# Sequential single mutations in a nanobody against an NTF2 domain-containing protein

The target is the NTF2 domain-containing protein from *Zingiber officinale*.

Target sequence: MAFANQYYQILASSPQLLFRFYKEGSTLRRLDHRGEMISVTGMDAIKEKLLSVDYSEYRAEIKTVDGQKSMNGCLTVLVAGYLTGKDDGKKKFAQFFMLAPQDKGYNVLNDIFRLLAPEQAQDAAMRLLVK

Starting nanobody, the first reference: QVQLQESGGGLVQAGSSLRLACAATGSTDDTISVGWYRQAPGKQRGMVAIIYGNGRTKYADSVKGRFTISRDNAKNTVYLQMNSLKPEDTATYYCHAPTLSSDGNPFATEDYWGQGTQVTVSS

The two are predicted to dock like this:
């Protein structure tokens, strides 16, 4: 999907441009410093939130992209993959987008991003429970 | 709209150095990356080096260790330092700046190219 490829390419190479995918009415869902999911609305707040993470040390590896048409010409997109760091550490992620149509193309209306438990840590927890 | 102007090319002997410059003007805030490409007569245009907005760089294998790409944001200028030049480096060198469309469509990019500068390396 062309959207996903461009979004994560910009994230990895020029993250200061990510805010260009959004509009003033867009909402981001991210973890705050307490580990709680919060909503961030508006272009200035979204830009600040996206820049708060230094993506220059990560490369995105997209594993799956699923898209679905929704009401009012919107598209829902679910992305799953890995962010690979400088030390070859991988962080599994899932990200949901709602894309809204605009005069030319789409904008991101909603964006929910989750880092997922590392596979090794998750596997270790499962082994403890099964014993 | 982005305009790119290359400079710094010339005729040099093998083993010499040259520094190319790509000066950018216009609406440059949305440029994703700036790169150098080269084309020798009868060959396809090929990537030489790219510098991204976050400062990450990429090089063709044939130039790694000899060429360095860098950026001066104050001058909106990207440089290609070319050391240990070989006759095989002879080509027209072009600056390239893929840029997000000005109409706000995140799926659209516009490709901007300079007119090129000639580098000739004699043996």
């Amino acid at each position: 999907m062309a959207f996903a490829n461009q979004y994560y390419q910009i994230l990895a190479s020029s993250p200061q441009l990510l805010f260009r995918f959004y509009k003033e009415g867009s909402t981001l869902r991210r973890l705050d410093h307490r580990g709680e999911m919060i909503s961030v609305t508006g272009m200035d707040a979204i830009k600040e939130k996206l820049l708060s993470v230094d993506y220059s040390e990560y490369r995105a590896e997209i594993k799956t992209v699923d898209g679905q048409k929704s009401m009012n010409g919107c598209l829902t997109v679910l992305v799953a993959g890995y962010l690979t760091g400088k030390d070859d550490g991988k962080k599994k992620f899932a990200q949901f987008f709602m894309l809204a149509p605009q005069d030319k193309g789409y904008n991101v209306l909603n964006d929910i991003f989750r880092l997922l438990a590392p596979e090794q840590a998750q596997d270790a927890a499962m082994r403890l429970l099964v014993k | 709209q982005v305009q790119l102007q290359e400079s710094g090319g010339g005729l040099v002997q093998a083993g010499s150095s040259l520094r190319l410059a790509c000066a950018a003007t216009g609406s440059t805030d949305d440029t994703i990356s700036v790169g150098w490409y080269r084309q020798a007569p009868g060959k396809q245009r090929g990537m030489v080096a790219i510098i991204y907005g976050n400062g990450r760089t990429k090089y063709a294998d044939s130039v790694k260790g000899r060429f360095t790409i860098s950026r001066d944001n104050a001058k909106n200028t990207v440089y290609l330092q070319m050391n240990s030049l070989k006759p095989e480096d002879t080509a027209t060198y072009y600056c390239h700046a893929p840029t997000l469309s000005s109409d706000g469509n995140p799926f659209a990019t516009e490709d901007y190219w300079g007119q090129g500068t000639q580098v000739t390396v004699s043996s």

Structures and binding effects in this document are all computed inferences; none has been observed in an experiment.

## 1. Lysine in place of Arg56

This CDR2 mutation leaves the predicted affinity about level with the reference, which stays unchanged. The side chain of Arg56 hydrogen-bonds to the backbone of the target's Ser56, but it also lies near the target's Arg59, a like charge. Lys56 makes no steady contact. Losing the bond may cost little because arginine's position was already a mixed one.

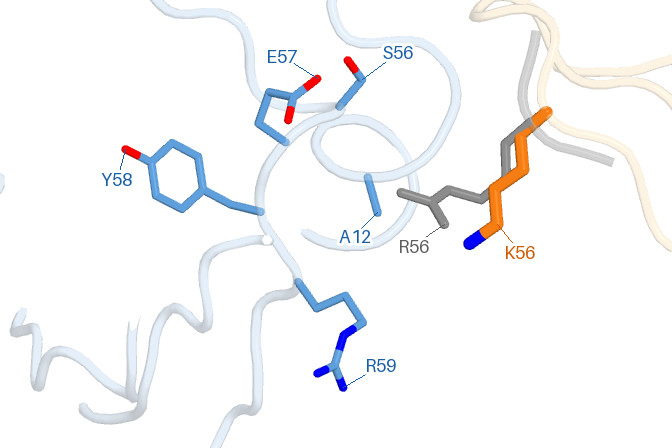
Lysine in place of Arg56, with the old side chain gray, the new one orange and target residues, including Ser56 and Arg59, blue. Each close-up shows one of several predicted models, with close polar atoms joined by dashes; a bond that most other predictions lack is treated as absent in the text.

## 2. Serine in place of Gly53

The design with serine at this CDR2 position ranks worse, and the reference is kept. Gly53 uses its backbone to hydrogen-bond with the backbone of the target's Ser13 and with Ser14. Ser53 bonds through its side chain instead, to the backbone of Ser13 and to Ser14 and Gln16. The list of polar contacts is no shorter, so the contacts do not account for the drop.

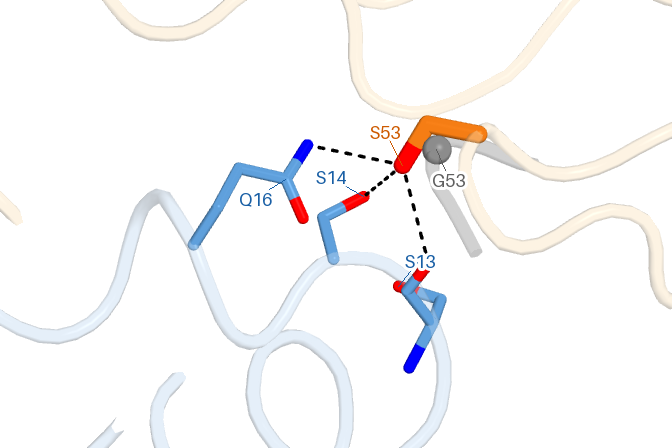
Serine in place of Gly53, near target residues Ser13, Ser14 and Gln16.

## 3. Tyrosine in place of Gly104

Tyrosine here, in CDR3, is expected to make a weaker binder, so the reference carries on. Gly104 offers only its backbone, which hydrogen-bonds to the target's Gln102. The model does not settle on a reliable placement for Tyr104, so its contacts cannot be read. One plausible reason is size: a large aromatic ring replaces a residue with no side chain.

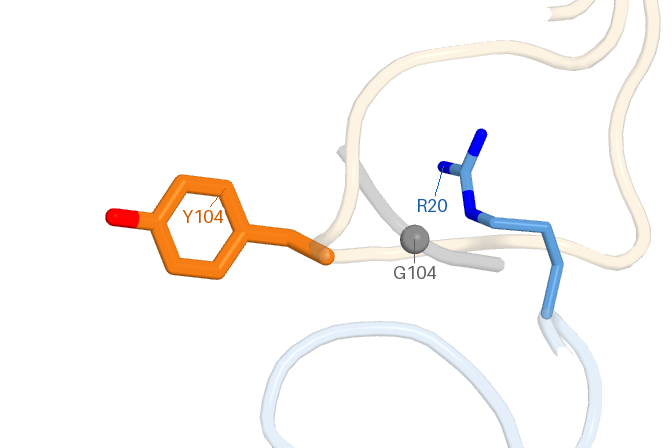
Tyrosine in place of Gly104, near the target's Arg20.

## 4. Tyrosine in place of Asn54

The predicted effect of this CDR2 mutation is negative, and the reference stands. Asn54 is well occupied: its side chain hydrogen-bonds to the backbone of the target's Ala12, its backbone pairs with that of Ser13, and it rests against Ser13. The placement of Tyr54 is uncertain. Tyrosine lacks the amide group and is much bulkier, which probably disturbs this compact arrangement.

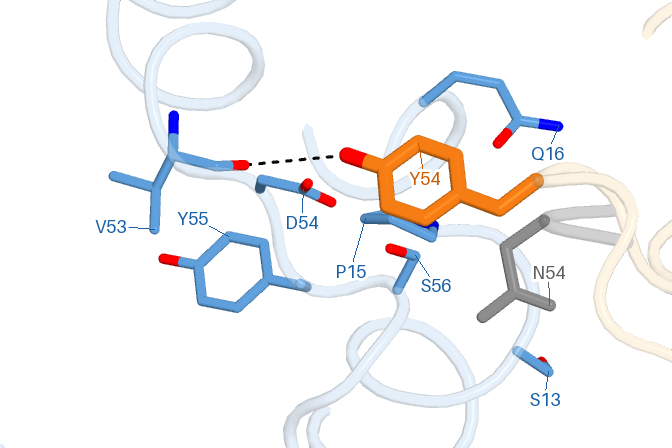
Tyrosine in place of Asn54, near target residues including Ser13, Pro15 and Gln16.

## 5. Aspartate in place of Asn54

Predicted affinity falls by a large margin with aspartate at the same position, and the reference is again retained. The contacts at stake are those Asn54 makes with the target's Ala12 and Ser13, and the model gives no dependable pose for Asp54. Aspartate nearly matches asparagine in size, so the likelier problem is the exchange of a neutral amide for a negative charge.

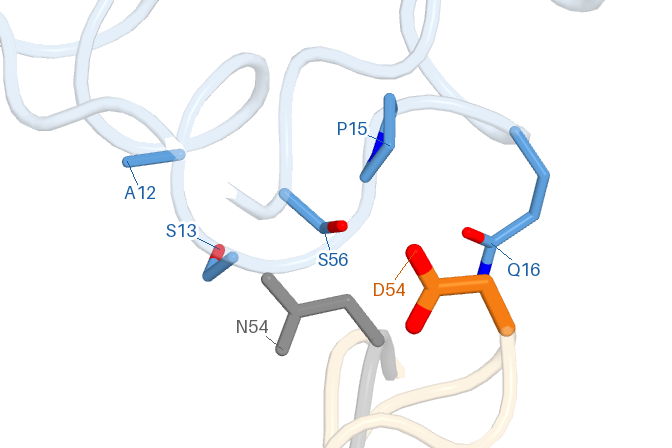
Aspartate in place of Asn54, near target residues including Ala12, Ser13 and Gln16.

## 6. Arginine in place of Pro98

This CDR3 design is superior by the score and becomes the new reference, so Arg98 is carried forward. Neither the old proline nor the new arginine makes a steady contact with the target. The change swaps a rigid, uncharged residue for a long, positively charged one, but the contacts do not show why that should help.

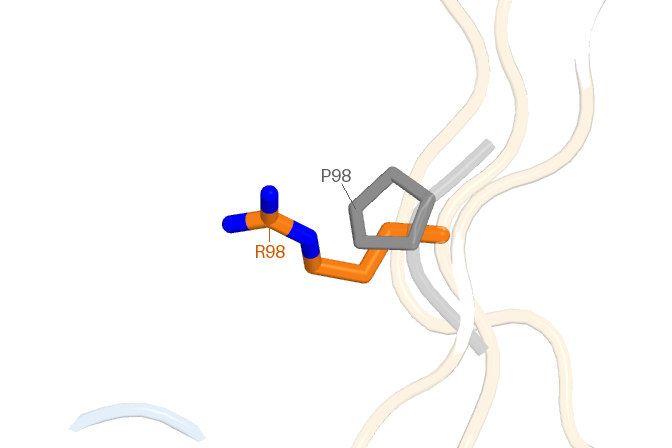
Arginine in place of Pro98, with no target residue close enough to be drawn.

## 7. Serine in place of Gly53, with Arg98 present

Retested on the new reference, serine scores about the same as glycine, and the reference does not change. Ser53 makes the same side-chain hydrogen bonds as before, to the backbone of the target's Ser13 and to Ser14 and Gln16. Elsewhere, the binder's Asp103 and Phe107 gain backbone hydrogen bonds to the target's Lys104 and Gln6, while Pro106 trades contact with Phe21 for contact with Gln102. These shifts may offset one another.

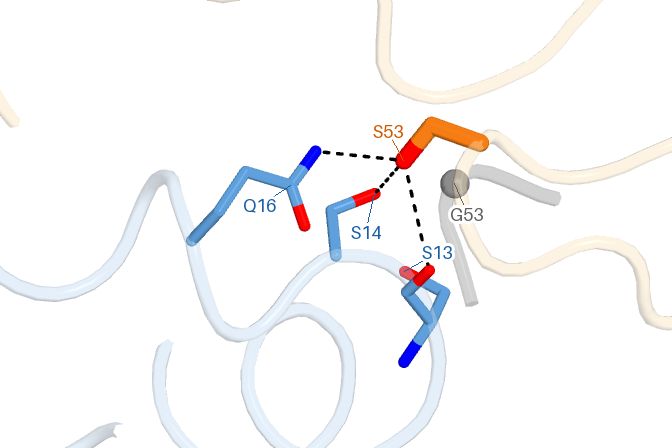
Serine in place of Gly53 in the Arg98 background, near target residues Ser13, Ser14 and Gln16.

## 8. Phenylalanine in place of Leu100

By the score, this CDR3 mutation is inferior, and leucine stays in the reference. Leu100 lies against the target's Leu17 and Arg20. Phe100 keeps both and adds Ile10 and Phe21, so the design ranks lower despite touching more of the target. Perhaps the larger, rigid ring fits less comfortably than leucine, though the contacts themselves do not show a clash.

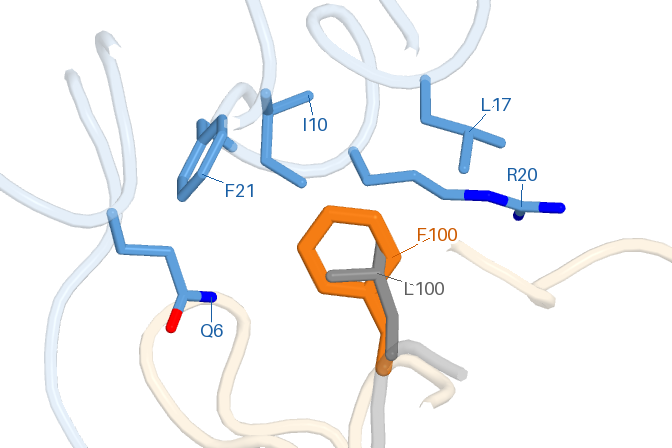
Phenylalanine in place of Leu100, near target residues including Ile10, Leu17, Arg20 and Phe21.

## 9. Methionine in place of Phe107

With methionine at this CDR3 position, the design ranks better and replaces the reference, now carrying both Arg98 and Met107. Phe107 touches the target's Phe3, Phe21, Leu99 and Tyr106. Met107 touches only Ala2 and Phe3, while the neighboring Pro106 gains contact with Arg20. The gain does not come from a longer contact list; methionine's flexible, still hydrophobic chain may simply suit the site better.

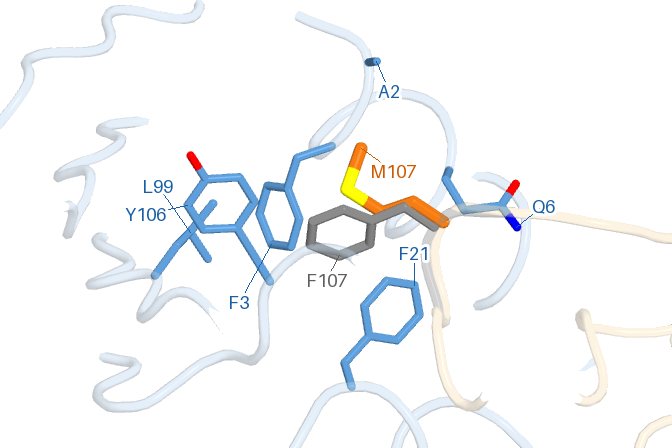
Methionine in place of Phe107, near target residues including Ala2, Phe3, Phe21 and Tyr106.

## 10. Tyrosine in place of Asn105

A weaker binder is expected from this CDR3 mutation, and the reference holds. Asn105 sits against the target's Lys104. Tyr105 turns to a different patch, touching Ala2, Phe3, Gln6 and Phe21 and adding hydrogen bonds to the backbones of Phe3 and Tyr106. Meanwhile the binder's Ile32 loses Ile10, Asp103 exchanges its contact with Lys104 for a salt bridge with Arg20, and Gly104 drops its bond to Gln102. The bulky ring's new contacts may not repay this rearrangement.

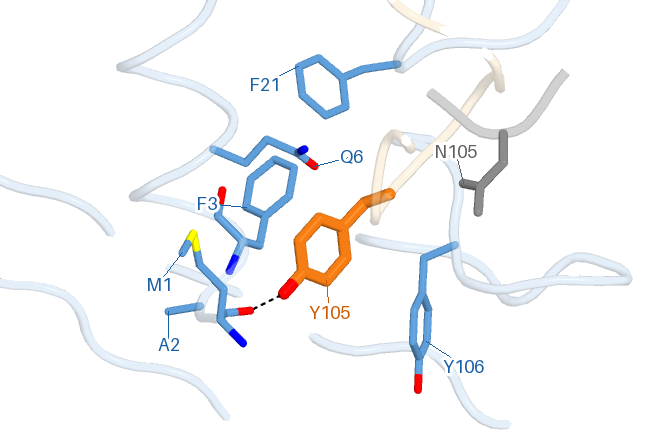
Tyrosine in place of Asn105, with the old binder laid onto the new pose, near target residues including Phe3, Gln6 and Tyr106.

## 11. Aspartate in place of Thr109

There is little to separate this CDR3 design from the reference in predicted affinity, and the reference is not replaced. Thr109 makes only slight contact with the target's Gln6, whereas Asp109 hydrogen-bonds to it. One added polar bond at this lightly used position seems to bring no clear net benefit.

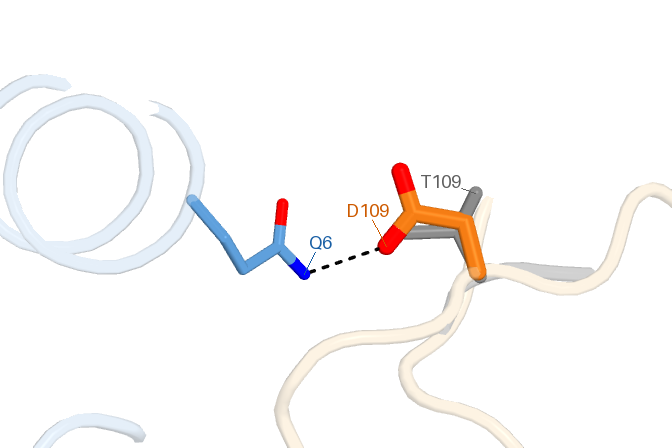
Aspartate in place of Thr109, near the target's Gln6.

## 12. Lysine in place of Asp29

The predicted effect of reversing the charge at this CDR1 position is close to neutral, and Asp29 remains. It grazes the target's Leu17, while Lys29 comes near Arg20, a like charge. Pro106 of the binder also loses its contact with Arg20, and Met107 gains one with Gln6. Mild repulsion would be unsurprising, but any cost is too small to show in the ranking.

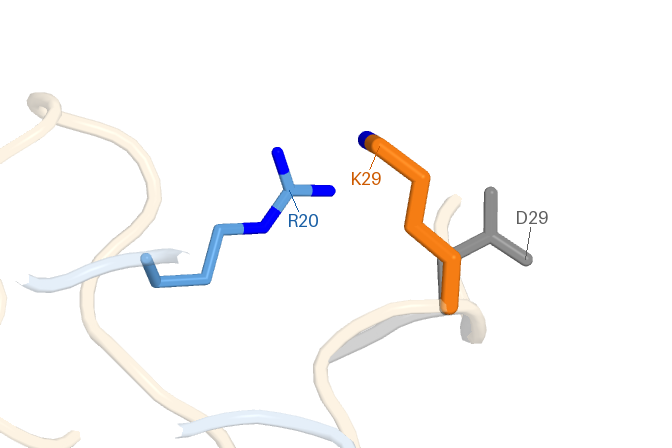
Lysine in place of Asp29, near the target's Arg20.

## 13. Isoleucine in place of Tyr52

Predicted affinity falls when isoleucine takes this CDR2 position, and the reference is kept. Tyr52 and Ile52 both rest against the target's Ser13, but with isoleucine the neighboring Gly53 loses its backbone hydrogen bond to Ser14. The aromatic ring may help hold the loop in a favorable position, an inference that rests on this one substitution.

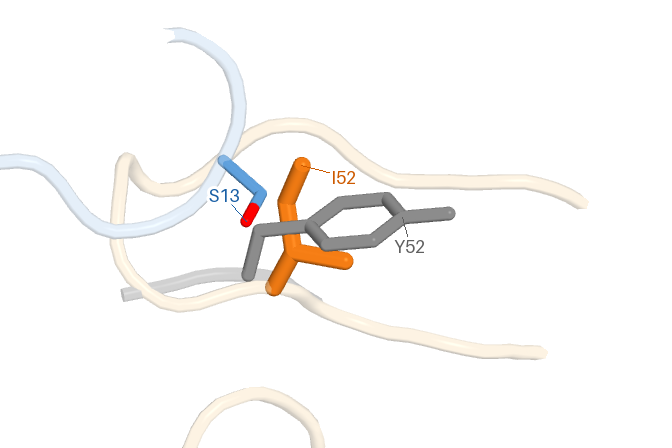
Isoleucine in place of Tyr52, near the target's Ser13.

## 14. Serine in place of Asn105

This second mutation at Asn105 ranks far worse, so asparagine stays. Ser105 still touches the target's Lys104 and even gains a side-chain hydrogen bond to its backbone. Gly104, however, loses its backbone bond to Gln102, as it did with tyrosine. Several small contacts appear elsewhere without rescuing the design. Serine may be too short to support the loop as asparagine does, but the contacts do not fully explain so large a drop.

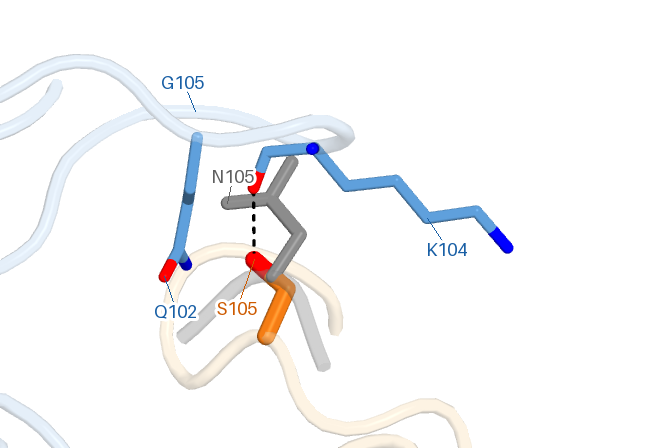
Serine in place of Asn105, near target residues Gln102, Lys104 and Gly105.

## 15. Serine in place of Gly53, with Arg98 and Met107 present

Against the current reference, serine is again about equal by the score, and Gly53 is retained. The side-chain hydrogen bonds to the backbone of the target's Ser13 and to Ser14 and Gln16 reappear, replacing glycine's backbone bonds. Met107 also gains contact with Gln6. One set of polar contacts seems to stand in adequately for the other.

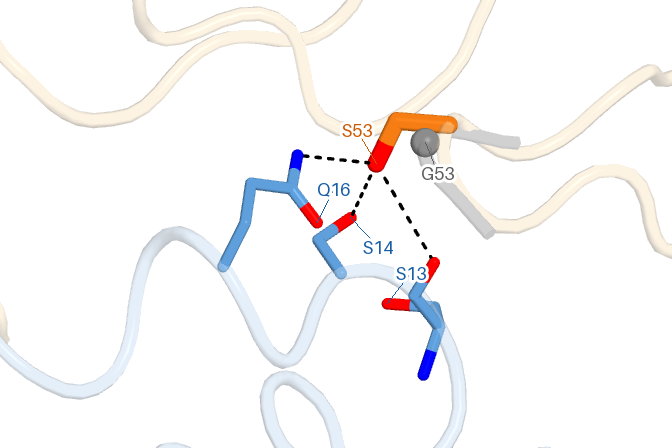
Serine in place of Gly53 in the Arg98 and Met107 background, near target residues Ser13, Ser14 and Gln16.

## 16. Valine in place of Asp103

Valine at this CDR3 position is expected to make a much weaker binder, and the reference is unchanged. Asp103 lies against the target's Lys104, whereas Val103 has no steady contact, and a new hydrogen bond from Asn105 to the backbone of Lys104 does not compensate. Charge offers a simple reason: aspartate complements lysine, and valine cannot.

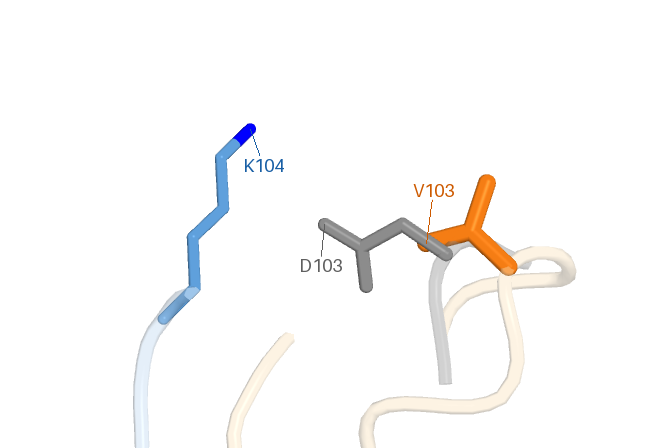
Valine in place of Asp103, near the target's Lys104.

## The final design and what this target wants

The best design carries arginine in place of Pro98 and methionine in place of Phe107, and it ranks far better than the starting nanobody.

Final sequence: QVQLQESGGGLVQAGSSLRLACAATGSTDDTISVGWYRQAPGKQRGMVAIIYGNGRTKYADSVKGRFTISRDNAKNTVYLQMNSLKPEDTATYYCHARTLSSDGNPMATEDYWGQGTQVTVSS

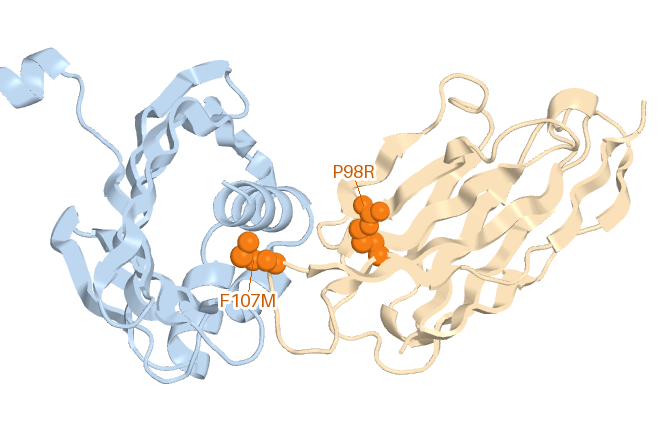
The whole final complex, with the target pale blue, the binder pale orange and the side chains that differ from the start shown as orange spheres.

The predictions favor a binder that keeps a compact, polar CDR2 against the target's Ala12 to Ser14. Asn54 is best left as a neutral amide, since both bulk and negative charge are disfavored there. Tyr52 is preferred over isoleucine. Gly53 tolerates serine in the later backgrounds, though not in the first, and never gains from it.

In CDR3, an acidic residue at 103 suits the target's Lys104, Gly104 should stay small, and Asn105 is preferred over both a larger and a smaller side chain. The hydrophobic positions want fit more than area: leucine at 100 beside Leu17 and Arg20, and methionine at 107 against Ala2 and Phe3. Arginine at 98 is favored for reasons the contacts leave open.

Positions 29, 56 and 109 appear permissive to the single changes tried. In CDR1, Asp30 forms a salt bridge with the target's Arg20 and Ile32 rests on Ile10; neither was varied, so their importance is only suggested. The main thing to avoid is judging a mutation by its number of contacts, since phenylalanine at 100 and tyrosine at 105 both touch more of the target and still rank worse.